# Designing a minibinder for an Oscillospiraceae VbhA domain protein

The target is an antitoxin VbhA domain-containing protein from Oscillospiraceae.

Target sequence: MISKKILNALTKEQLIFLINQYQHMEFIISEICVNESKQHIPSEQAVEEIRKELRNCNLPFCTSTEEFISLLDYTMGKITLDEYKERIGIG

Starting binder sequence: SMYRILRRLVDLVEARVEGKVGSLEEYRREVSEALAELRRVDPRAGDLMRFLIDSLDRNTDPKEIQRIFGLIQLGASRLAAFHALNQ

Structure prediction before any mutation:
């Protein structure tokens, strides 16, 4: 679950983008379930694919507010890679 | 698709971080191929992932490795979603 501190720091545009990301995940998981029910993929493969989709949504708990916002700004085209590097401080 | 390339990259890095890679040379080759493919689809995505993965590979501090791995996973998720929303 994304922390209240992170959510309160987001702009409306960033919140809409984040909501759309979760809607996209729900769509992908639904497609995996449909493919399994139609026997296009085995059940074991479907479970592993769903695990990997859910893995990506648990990540905000492990980053600082500034790291999360900087990544959103980069992915949305608001800052350059050099600006991103400067903000997060990786060597 | 960009989603599948990004998922492949995260899977490779996850295996690397968990110590499940049998050959470091094979890992680096597969990552290099996927990064090149990603950059052809979306240069911004490719540049970010290359930077983060290179940073992870240079690091020896377990806390920093986990932090960078977290950024790789988050970046892959957000880049895939951004690409899908802008098609």
């Amino acid at each position: 679950m994304i922390s209240k501190k992170i959510l309160n720091a987001l702009t409306k545009e960033q919140l809409i983008f984040l909501i759309n990301q979760y809607q996209h995940m729900e769509f992908i998981i639904s497609e995996i379930c449909v493919n399994e029910s139609k026997q296009h993929i085995p059940s074991e493969q479907a479970v592993e694919e769903i695990r990997k989709e859910l893995r990506n949504c648990n990540l905000p708990f492990c980053t600082s507010t500034e790291e999360f916002i900087s990544l959103l700004d980069y992915t949305m085209g608001k800052i350059t890679l050099d600006e991103y590097k400067e903000r997060i401080g990786i060597g | 698709s960009m989603y599948r390339i990004l998922r492949r990259l995260v899977d490779l890095v996850e295996a690397r971080v968990e110590g499940k890679v049998g050959s470091l040379e094979e890992y680096r080759r597969e990552v290099s191929e996927a990064l090149a493919e990603l950059r052809r689809v979306d240069p911004r995505a490719g540049d970010l992932m290359r930077f983060l993965i290179d940073s992870l590979d240079r690091n020896t501090d377990p806390k920093e490795i986990q932090r960078i791995f977290g950024l790789i996973q988050l970046g892959a998720s957000r880049l895939a979603a951004f690409h899908a929303l802008n098609q």

All structures and binding effects here are computed, and however plausible, none has been measured.

## Round 1: Q73N

Binder Gln73, in helix 4, grazes the target's Arg55, Asn56 and Leu59. What does a shorter amide do?

Prediction: Asn73 is expected to make little difference, and the starting design remains the current lead. It still brushes Arg55 and Asn56, so shortening an already marginal side chain probably costs little.

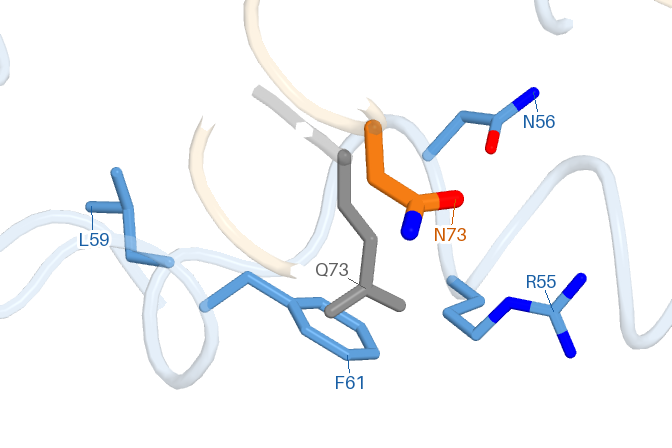
Q73N near target Arg55, Asn56, Leu59 and Phe61, with the old side chain gray, the new one orange and target residues blue. Here and below, any dashes link polar atoms that lie close in one sampled model; the discussion ignores those that don't recur across predictions.

## Round 2: V10W

In binder helix 1, Val10 rests against target Arg55. How does a large aromatic ring fare there?

Prediction: The two designs are about level by the score, and Val10 stays. Trp10 lies against the same arginine and finds no new partner, suggesting that the extra bulk goes unused.

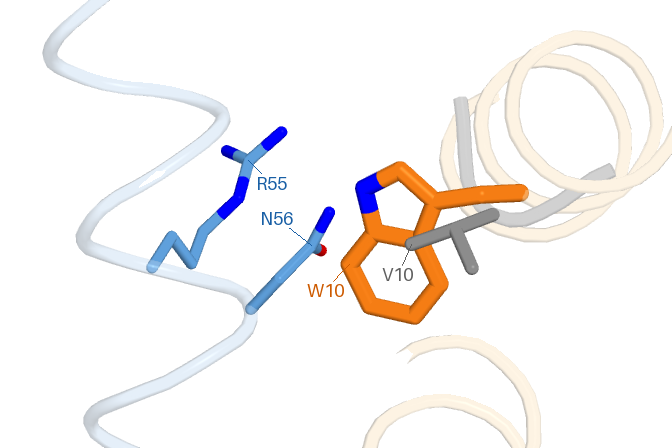
V10W beside target Arg55 and Asn56.

## Round 3: F51D

Binder Phe51, in helix 3, sits against target Tyr84, Lys85 and Ile90. What happens when an acid replaces the ring?

Prediction: Binding is expected to stay much the same, so the change is not kept. Asp51 gives up Tyr84 and Ile90 but forms a salt bridge with Lys85, while binder Leu48 gains contact with target Leu81. These gains may offset the lost ring packing.

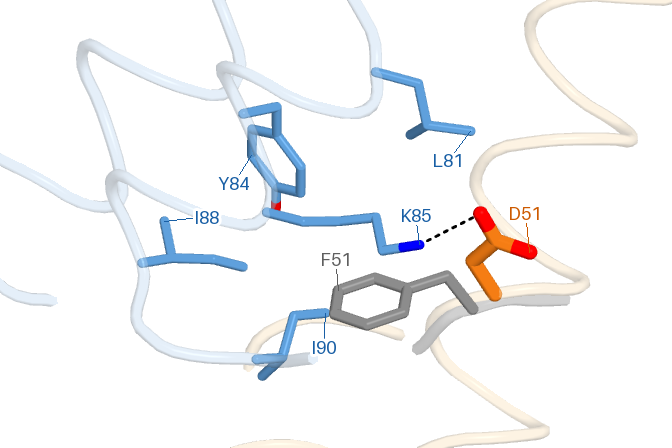
F51D with target Leu81, Tyr84, Lys85, Ile88 and Ile90.

## Round 4: L74P/G75R/L79P

In binder helix 4, Leu74 contacts target Leu59, Phe68 and Leu71, Gly75 skims that same leucine 71, and Leu79 meets target Thr75. What follows from two prolines and an arginine?

Prediction: The variant is inferior by the score and is dropped. The model cannot place it reliably. Proline lacks the backbone NH that a helix needs, making distortion a plausible cause, though no single change can be blamed.

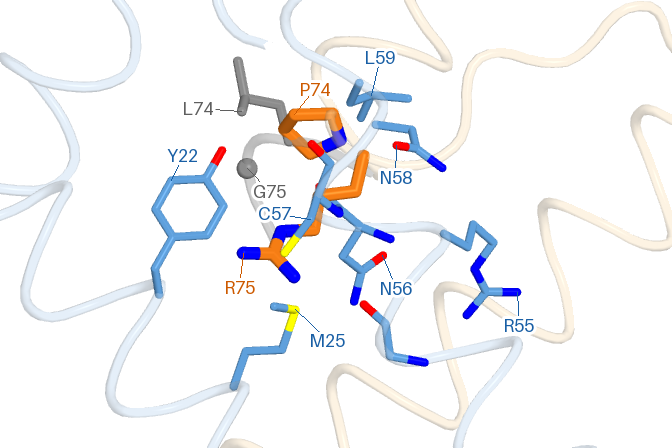
L74P and G75R overlaid on the earlier pose, near target residues including Arg55, Asn56 and Leu59.

## Round 5: A80S/F82W

Further along helix 4, binder Ala80 has no lasting target contact, while Phe82 touches target Phe17, Thr75 and Met76. What do a hydroxyl and a larger ring bring?

Prediction: The pair is predicted to strengthen binding, and both changes enter the current lead. Trp82 keeps the old partners and adds a hydrogen bond to the backbone of Thr75, which its ring NH can donate and phenylalanine cannot. Ser80 has no steady partner here, so tryptophan is the likelier cause, though the two are not separated.

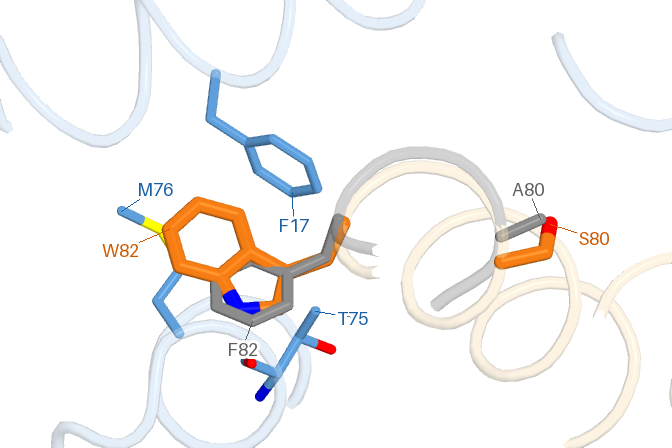
F82W and A80S, with target Phe17, Thr75 and Met76.

## Round 6: D47N/S77D/L85F

Binder Asp47, in helix 3, lightly touches target Tyr74 and Leu81. In helix 4, Ser77 hydrogen-bonds to target Gln21 and contacts Asn56, and Leu85 lies against target Phe17 and Asn20. How does the binder respond to all three changes?

Prediction: It is far less likely to bind, by the model, and the current lead stands. No dependable pose emerges. A charge at 77 might disturb the Gln21 bonds, or a ring at 85 might crowd its neighbors, but neither idea is tested alone.

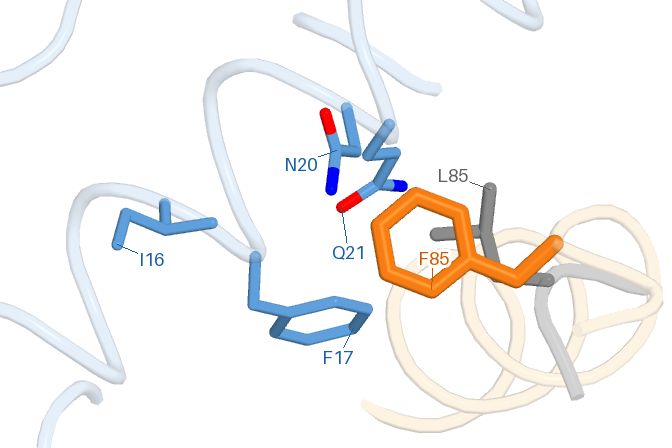
L85F overlaid on the earlier pose, with target Ile16, Phe17, Asn20 and Gln21.

## Round 7: W82Y

Binder Trp82 contacts target Phe17, Thr75 and Met76 and bonds to the Thr75 backbone. How does another polar aromatic compare?

Prediction: Tyrosine is expected to hurt, so Trp82 stays. Tyr82 touches the same residues but loses the hydrogen bond, probably because its hydroxyl sits differently from the indole NH.

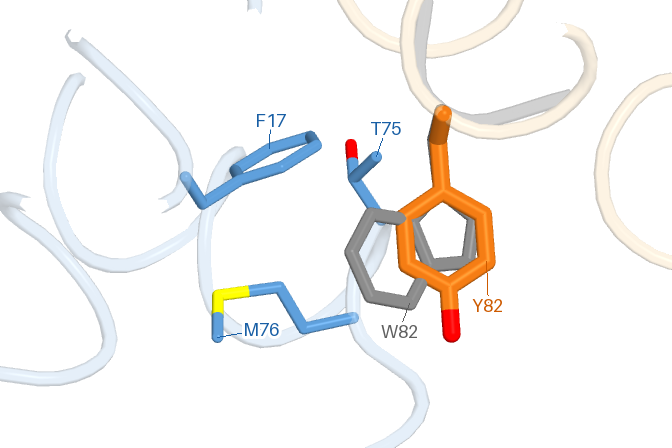
W82Y among target Phe17, Thr75 and Met76.

## Round 8: L79Y

Binder Leu79 leans on target Thr75 from helix 4. What does a bulkier tyrosine do?

Prediction: The change is predicted to weaken binding and is discarded. Tyr79 reaches target Tyr74 as well, but binder Arg44 trades its bond to the Thr75 backbone for one to the target's Ile79 backbone. Binder Asp11 also loses its salt bridge to target Lys52, and binder Ala81 leaves target Phe17. The ring may nudge the whole binder out of place.

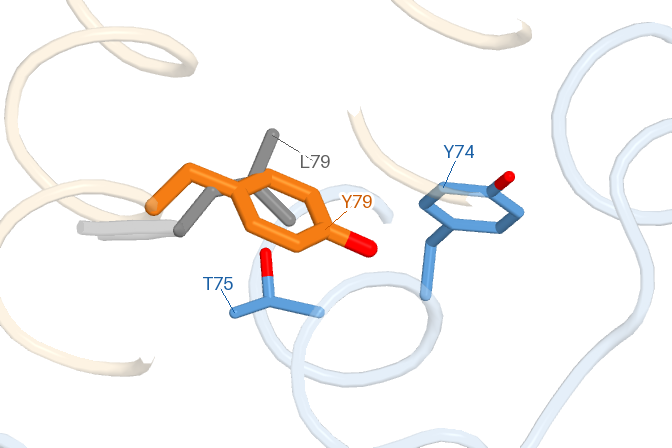
L79Y next to target Tyr74 and Thr75.

## Round 9: R44E/F51Y/R67V

In binder helix 3, Arg44 hydrogen-bonds to the backbone of target Tyr74 and Thr75, and Phe51 contacts target Tyr84, Lys85 and Ile90. Arg67, in helix 4, pairs with target Glu67 and bonds to the Ile88 backbone. What comes of replacing all three?

Prediction: The result is far inferior by the score and is set aside. Its position on the target is uncertain. Neither glutamate nor valine can donate arginine's side-chain hydrogen bonds, which may explain the drop, but the individual effects are unknown.

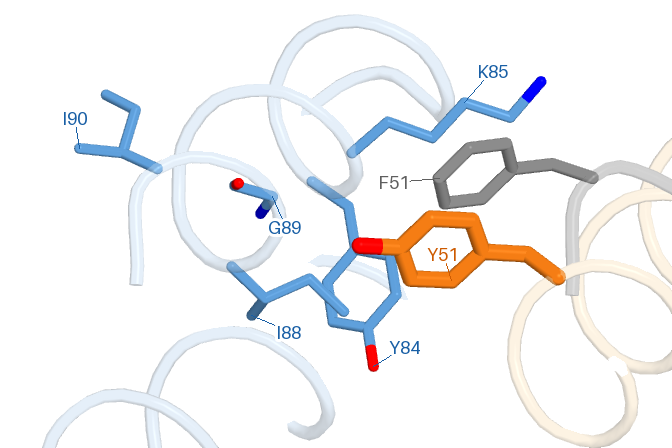
F51Y with target Tyr84, Lys85, Ile88, Gly89 and Ile90.

## Round 10: E14A/F51L/R67S

Binder Glu14, in helix 1, forms a salt bridge with target Arg55. Phe51 contacts the target's Tyr84, Lys85 and Ile90, and Arg67 holds its Glu67 and Ile88. How do smaller side chains perform?

Prediction: Together they are expected to hurt, and none is kept. The binder docks differently: Leu51 meets target Cys33, Glu36, Ala46 and Ile50, Ser67 bonds to target Arg51, and Ala14 has no stable partner. The lost salt bridges may have helped fix the original orientation.

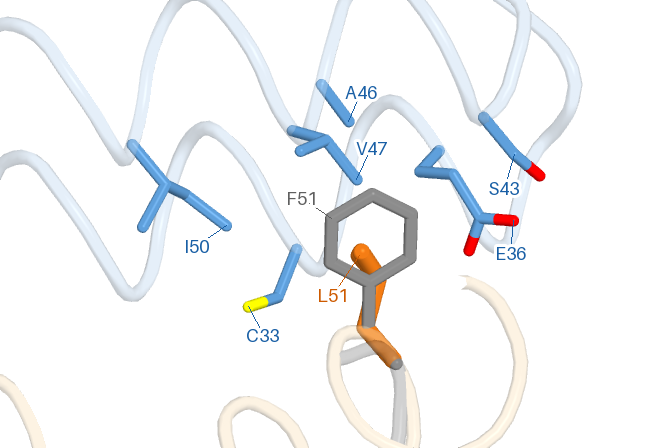
F51L with the old binder overlaid on the new pose, near target Cys33, Glu36, Ala46 and Ile50.

## Round 11: W82L

Binder Trp82 spans target Phe17, Thr75 and Met76, with a hydrogen bond to the Thr75 backbone. What does an aliphatic side chain do here?

Prediction: By the model, the leucine variant is less likely to bind, and Trp82 is retained. Leu82 loses both Met76 and the hydrogen bond, and binder Arg44 also lets go of Thr75. Leucine seems to lack the reach and the donor that suit this patch.

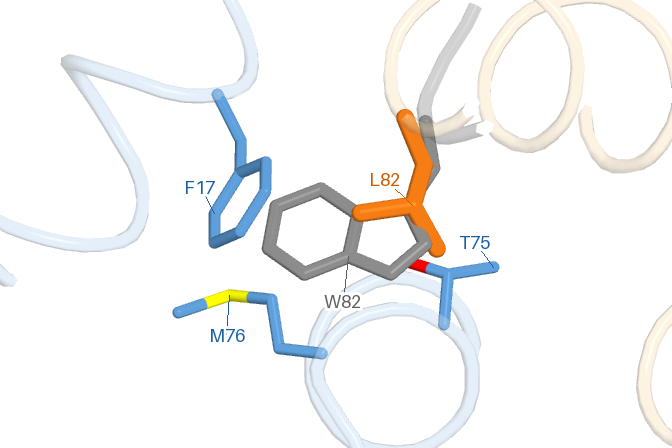
W82L with target Phe17, Thr75 and Met76.

## Round 12: E14A/F51N/A81E

Binder Glu14 pairs with target Arg55, and Phe51 lies against target Tyr84, Lys85 and Ile90. In helix 4, Ala81 nestles by target Phe17 and Gln21. What happens when all three change?

Prediction: The combination is predicted to weaken binding greatly and is rejected. The model settles on no trustworthy pose. Glutamate may be too large and charged for the space beside Phe17, though the other changes could also contribute.

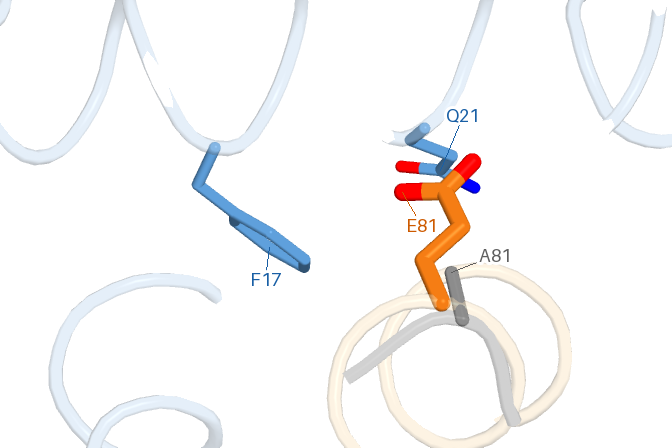
A81E overlaid on the earlier pose, with target Phe17 and Gln21.

## Round 13: L85M

Near the end of helix 4, binder Leu85 touches target Phe17 and Asn20. How does an unbranched, more flexible side chain fare?

Prediction: Met85 is superior by the score and joins the current lead. It keeps only the Asn20 contact, so the contacts do not explain the gain.

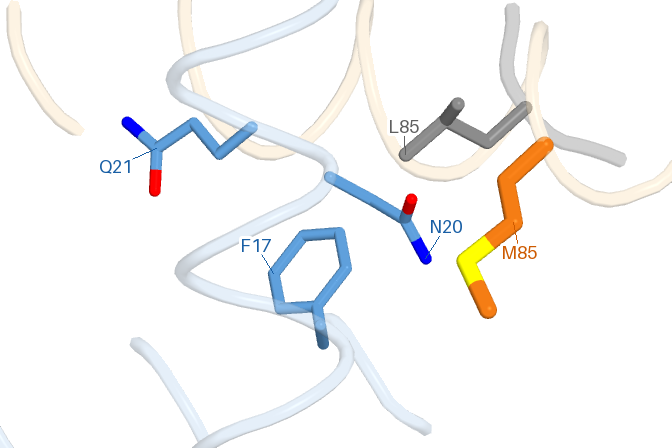
L85M near target Phe17, Asn20 and Gln21.

## Round 14: L74H/W82S

Binder Leu74 now contacts target Leu71, while Trp82 covers target Phe17, Thr75 and Met76 and bonds to the Thr75 backbone. What do more polar residues do at both sites?

Prediction: They are expected to hurt, so the current lead is unchanged. His74 touches target Leu59 and Leu71. Ser82 keeps the backbone bond and Phe17 but no longer fits against Thr75 or Met76, and binder Tyr3 and Arg7 lose target Glu53. The bond alone may be insufficient at 82, although His74 could share responsibility.

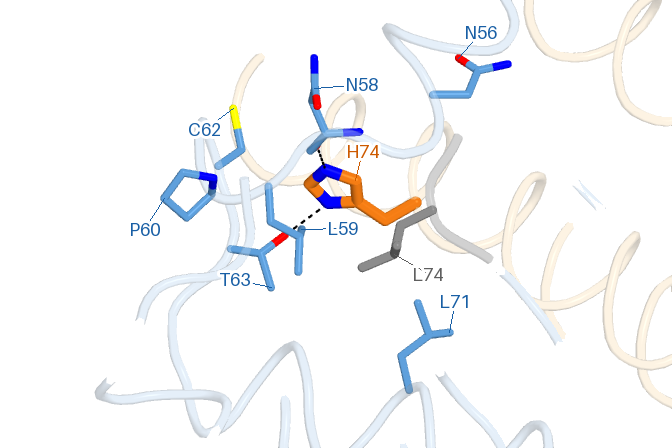
L74H with surrounding target residues, including Leu59, Pro60 and Leu71.

## Round 15: R78S

From helix 4, binder Arg78 contacts target Phe17, Gln21, Phe68, Leu72 and Thr75, and hydrogen-bonds to the Phe68 backbone. What does a small serine do in its place?

Prediction: The score hardly moves, and Arg78 stays. Ser78 keeps Phe17 and Thr75 and hydrogen-bonds to Gln21, while binder Leu74 picks up Phe68. These adjustments may compensate, so a well-connected residue need not be essential.

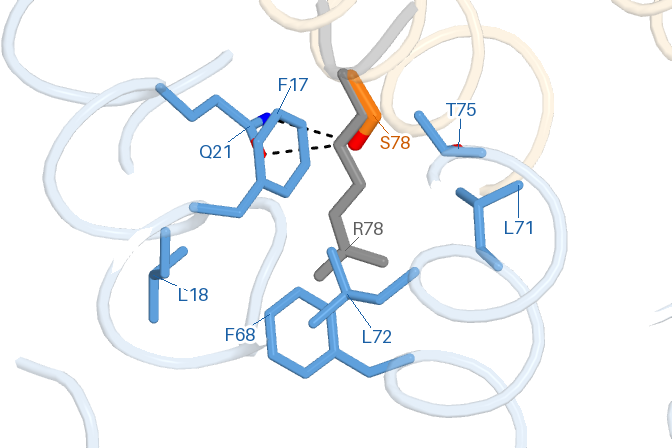
R78S among target Phe17, Leu18, Gln21, Phe68, Leu71, Leu72 and Thr75.

## Round 16: R44V

Binder Arg44 lies against target Tyr74 and hydrogen-bonds to it through both backbone and side chain. What is the effect of valine?

Prediction: This change is predicted to weaken binding sharply and is not adopted. Val44 keeps the packing and its own backbone bond, but the side-chain bond disappears. Binder Arg78 also loses its hold on target Leu72, Thr75 and the Phe68 backbone. Arg44 probably anchors this part of the interface, consistent with round 9.

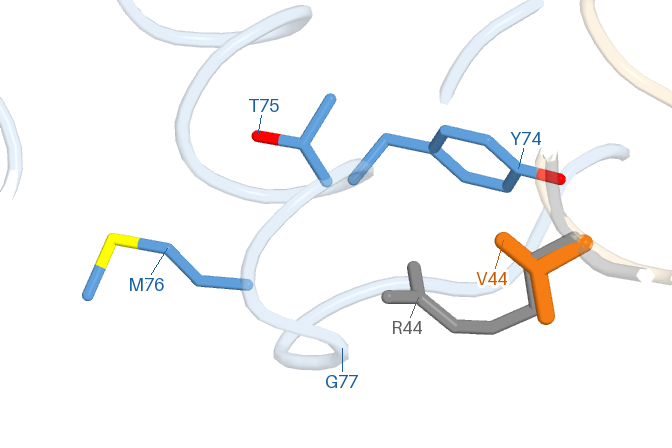
R44V beside target Tyr74, Thr75, Met76 and Gly77.

## Round 17: S32A/L71H/Q73R

Binder Ser32, in helix 2, has no consistent target contact. In helix 4, the binder's Leu71 only grazes target Thr63, Glu67, Leu71, Tyr84, Ile88 and Ile90, and Gln73 touches target Leu59. What do alanine, histidine and arginine bring?

Prediction: The variant is more likely to bind, by the model, and becomes the current lead with all three changes. His71 hydrogen-bonds to Glu67 and Tyr84 and fits against both and Ile88, as suits a ring able to donate and accept. Arg73 contacts target Arg55 and Asn56 despite the like charge, Ala32 stays off the interface, and binder Glu14 gains a salt bridge to target Lys52. His71 is a plausible driver but is not tested alone.

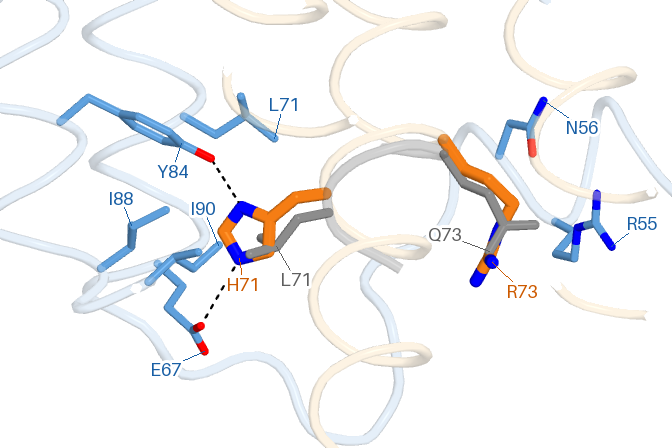
L71H and Q73R with target Arg55, Asn56, Glu67, Leu71, Tyr84, Ile88 and Ile90.

## The final design

The best design carries S32A/L71H/Q73R/A80S/F82W/L85M. It is far superior to the start by the score, and its interface is modelled with confidence. Binder Ser80 now hydrogen-bonds to target His24.

Final sequence: SMYRILRRLVDLVEARVEGKVGSLEEYRREVAEALAELRRVDPRAGDLMRFLIDSLDRNTDPKEIQRIFGHIRLGASRLSAWHAMNQ

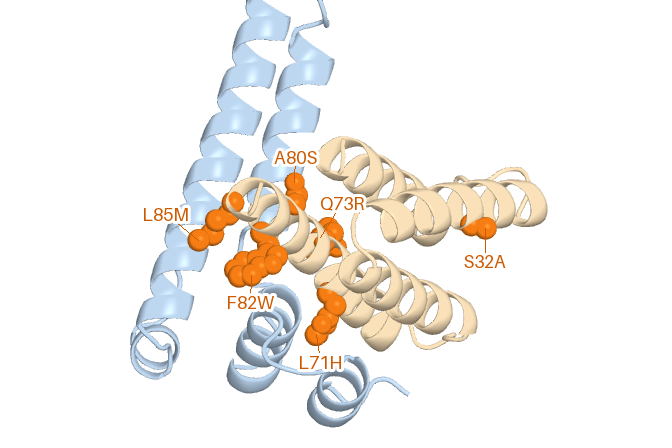
The final complex, with the target pale blue, the binder pale orange and side chains that differ from the start as orange spheres.

## What this target wants

The predictions favor side chains that both pack and hydrogen-bond around the target's Tyr74 and Thr75. Binder position 44 prefers arginine, whose replacement by valine is the costliest single change. Position 82 prefers tryptophan to tyrosine or leucine, apparently because it combines a backbone bond with coverage of target Phe17 and Met76.

Elsewhere in helix 4, the model favors methionine over leucine at 85, and leucine over tyrosine at 79. Less certain, because they change only alongside other positions, are histidine at 71 for target Glu67 and Tyr84, arginine at 67 for target Glu67 and Ile88, serine at 77 for target Gln21, and a small residue at 81. Acids at binder positions 11 and 14 complement the target's Lys52 and Arg55. Positions 10, 51, 73 and 78 each tolerate the single substitution tried.

The predictions argue against losing Arg44, shrinking Trp82 or enlarging Leu79 to tyrosine. Combinations that put prolines in helix 4, place acids at 77 or 81, or remove two salt-bridging residues at once also fare poorly.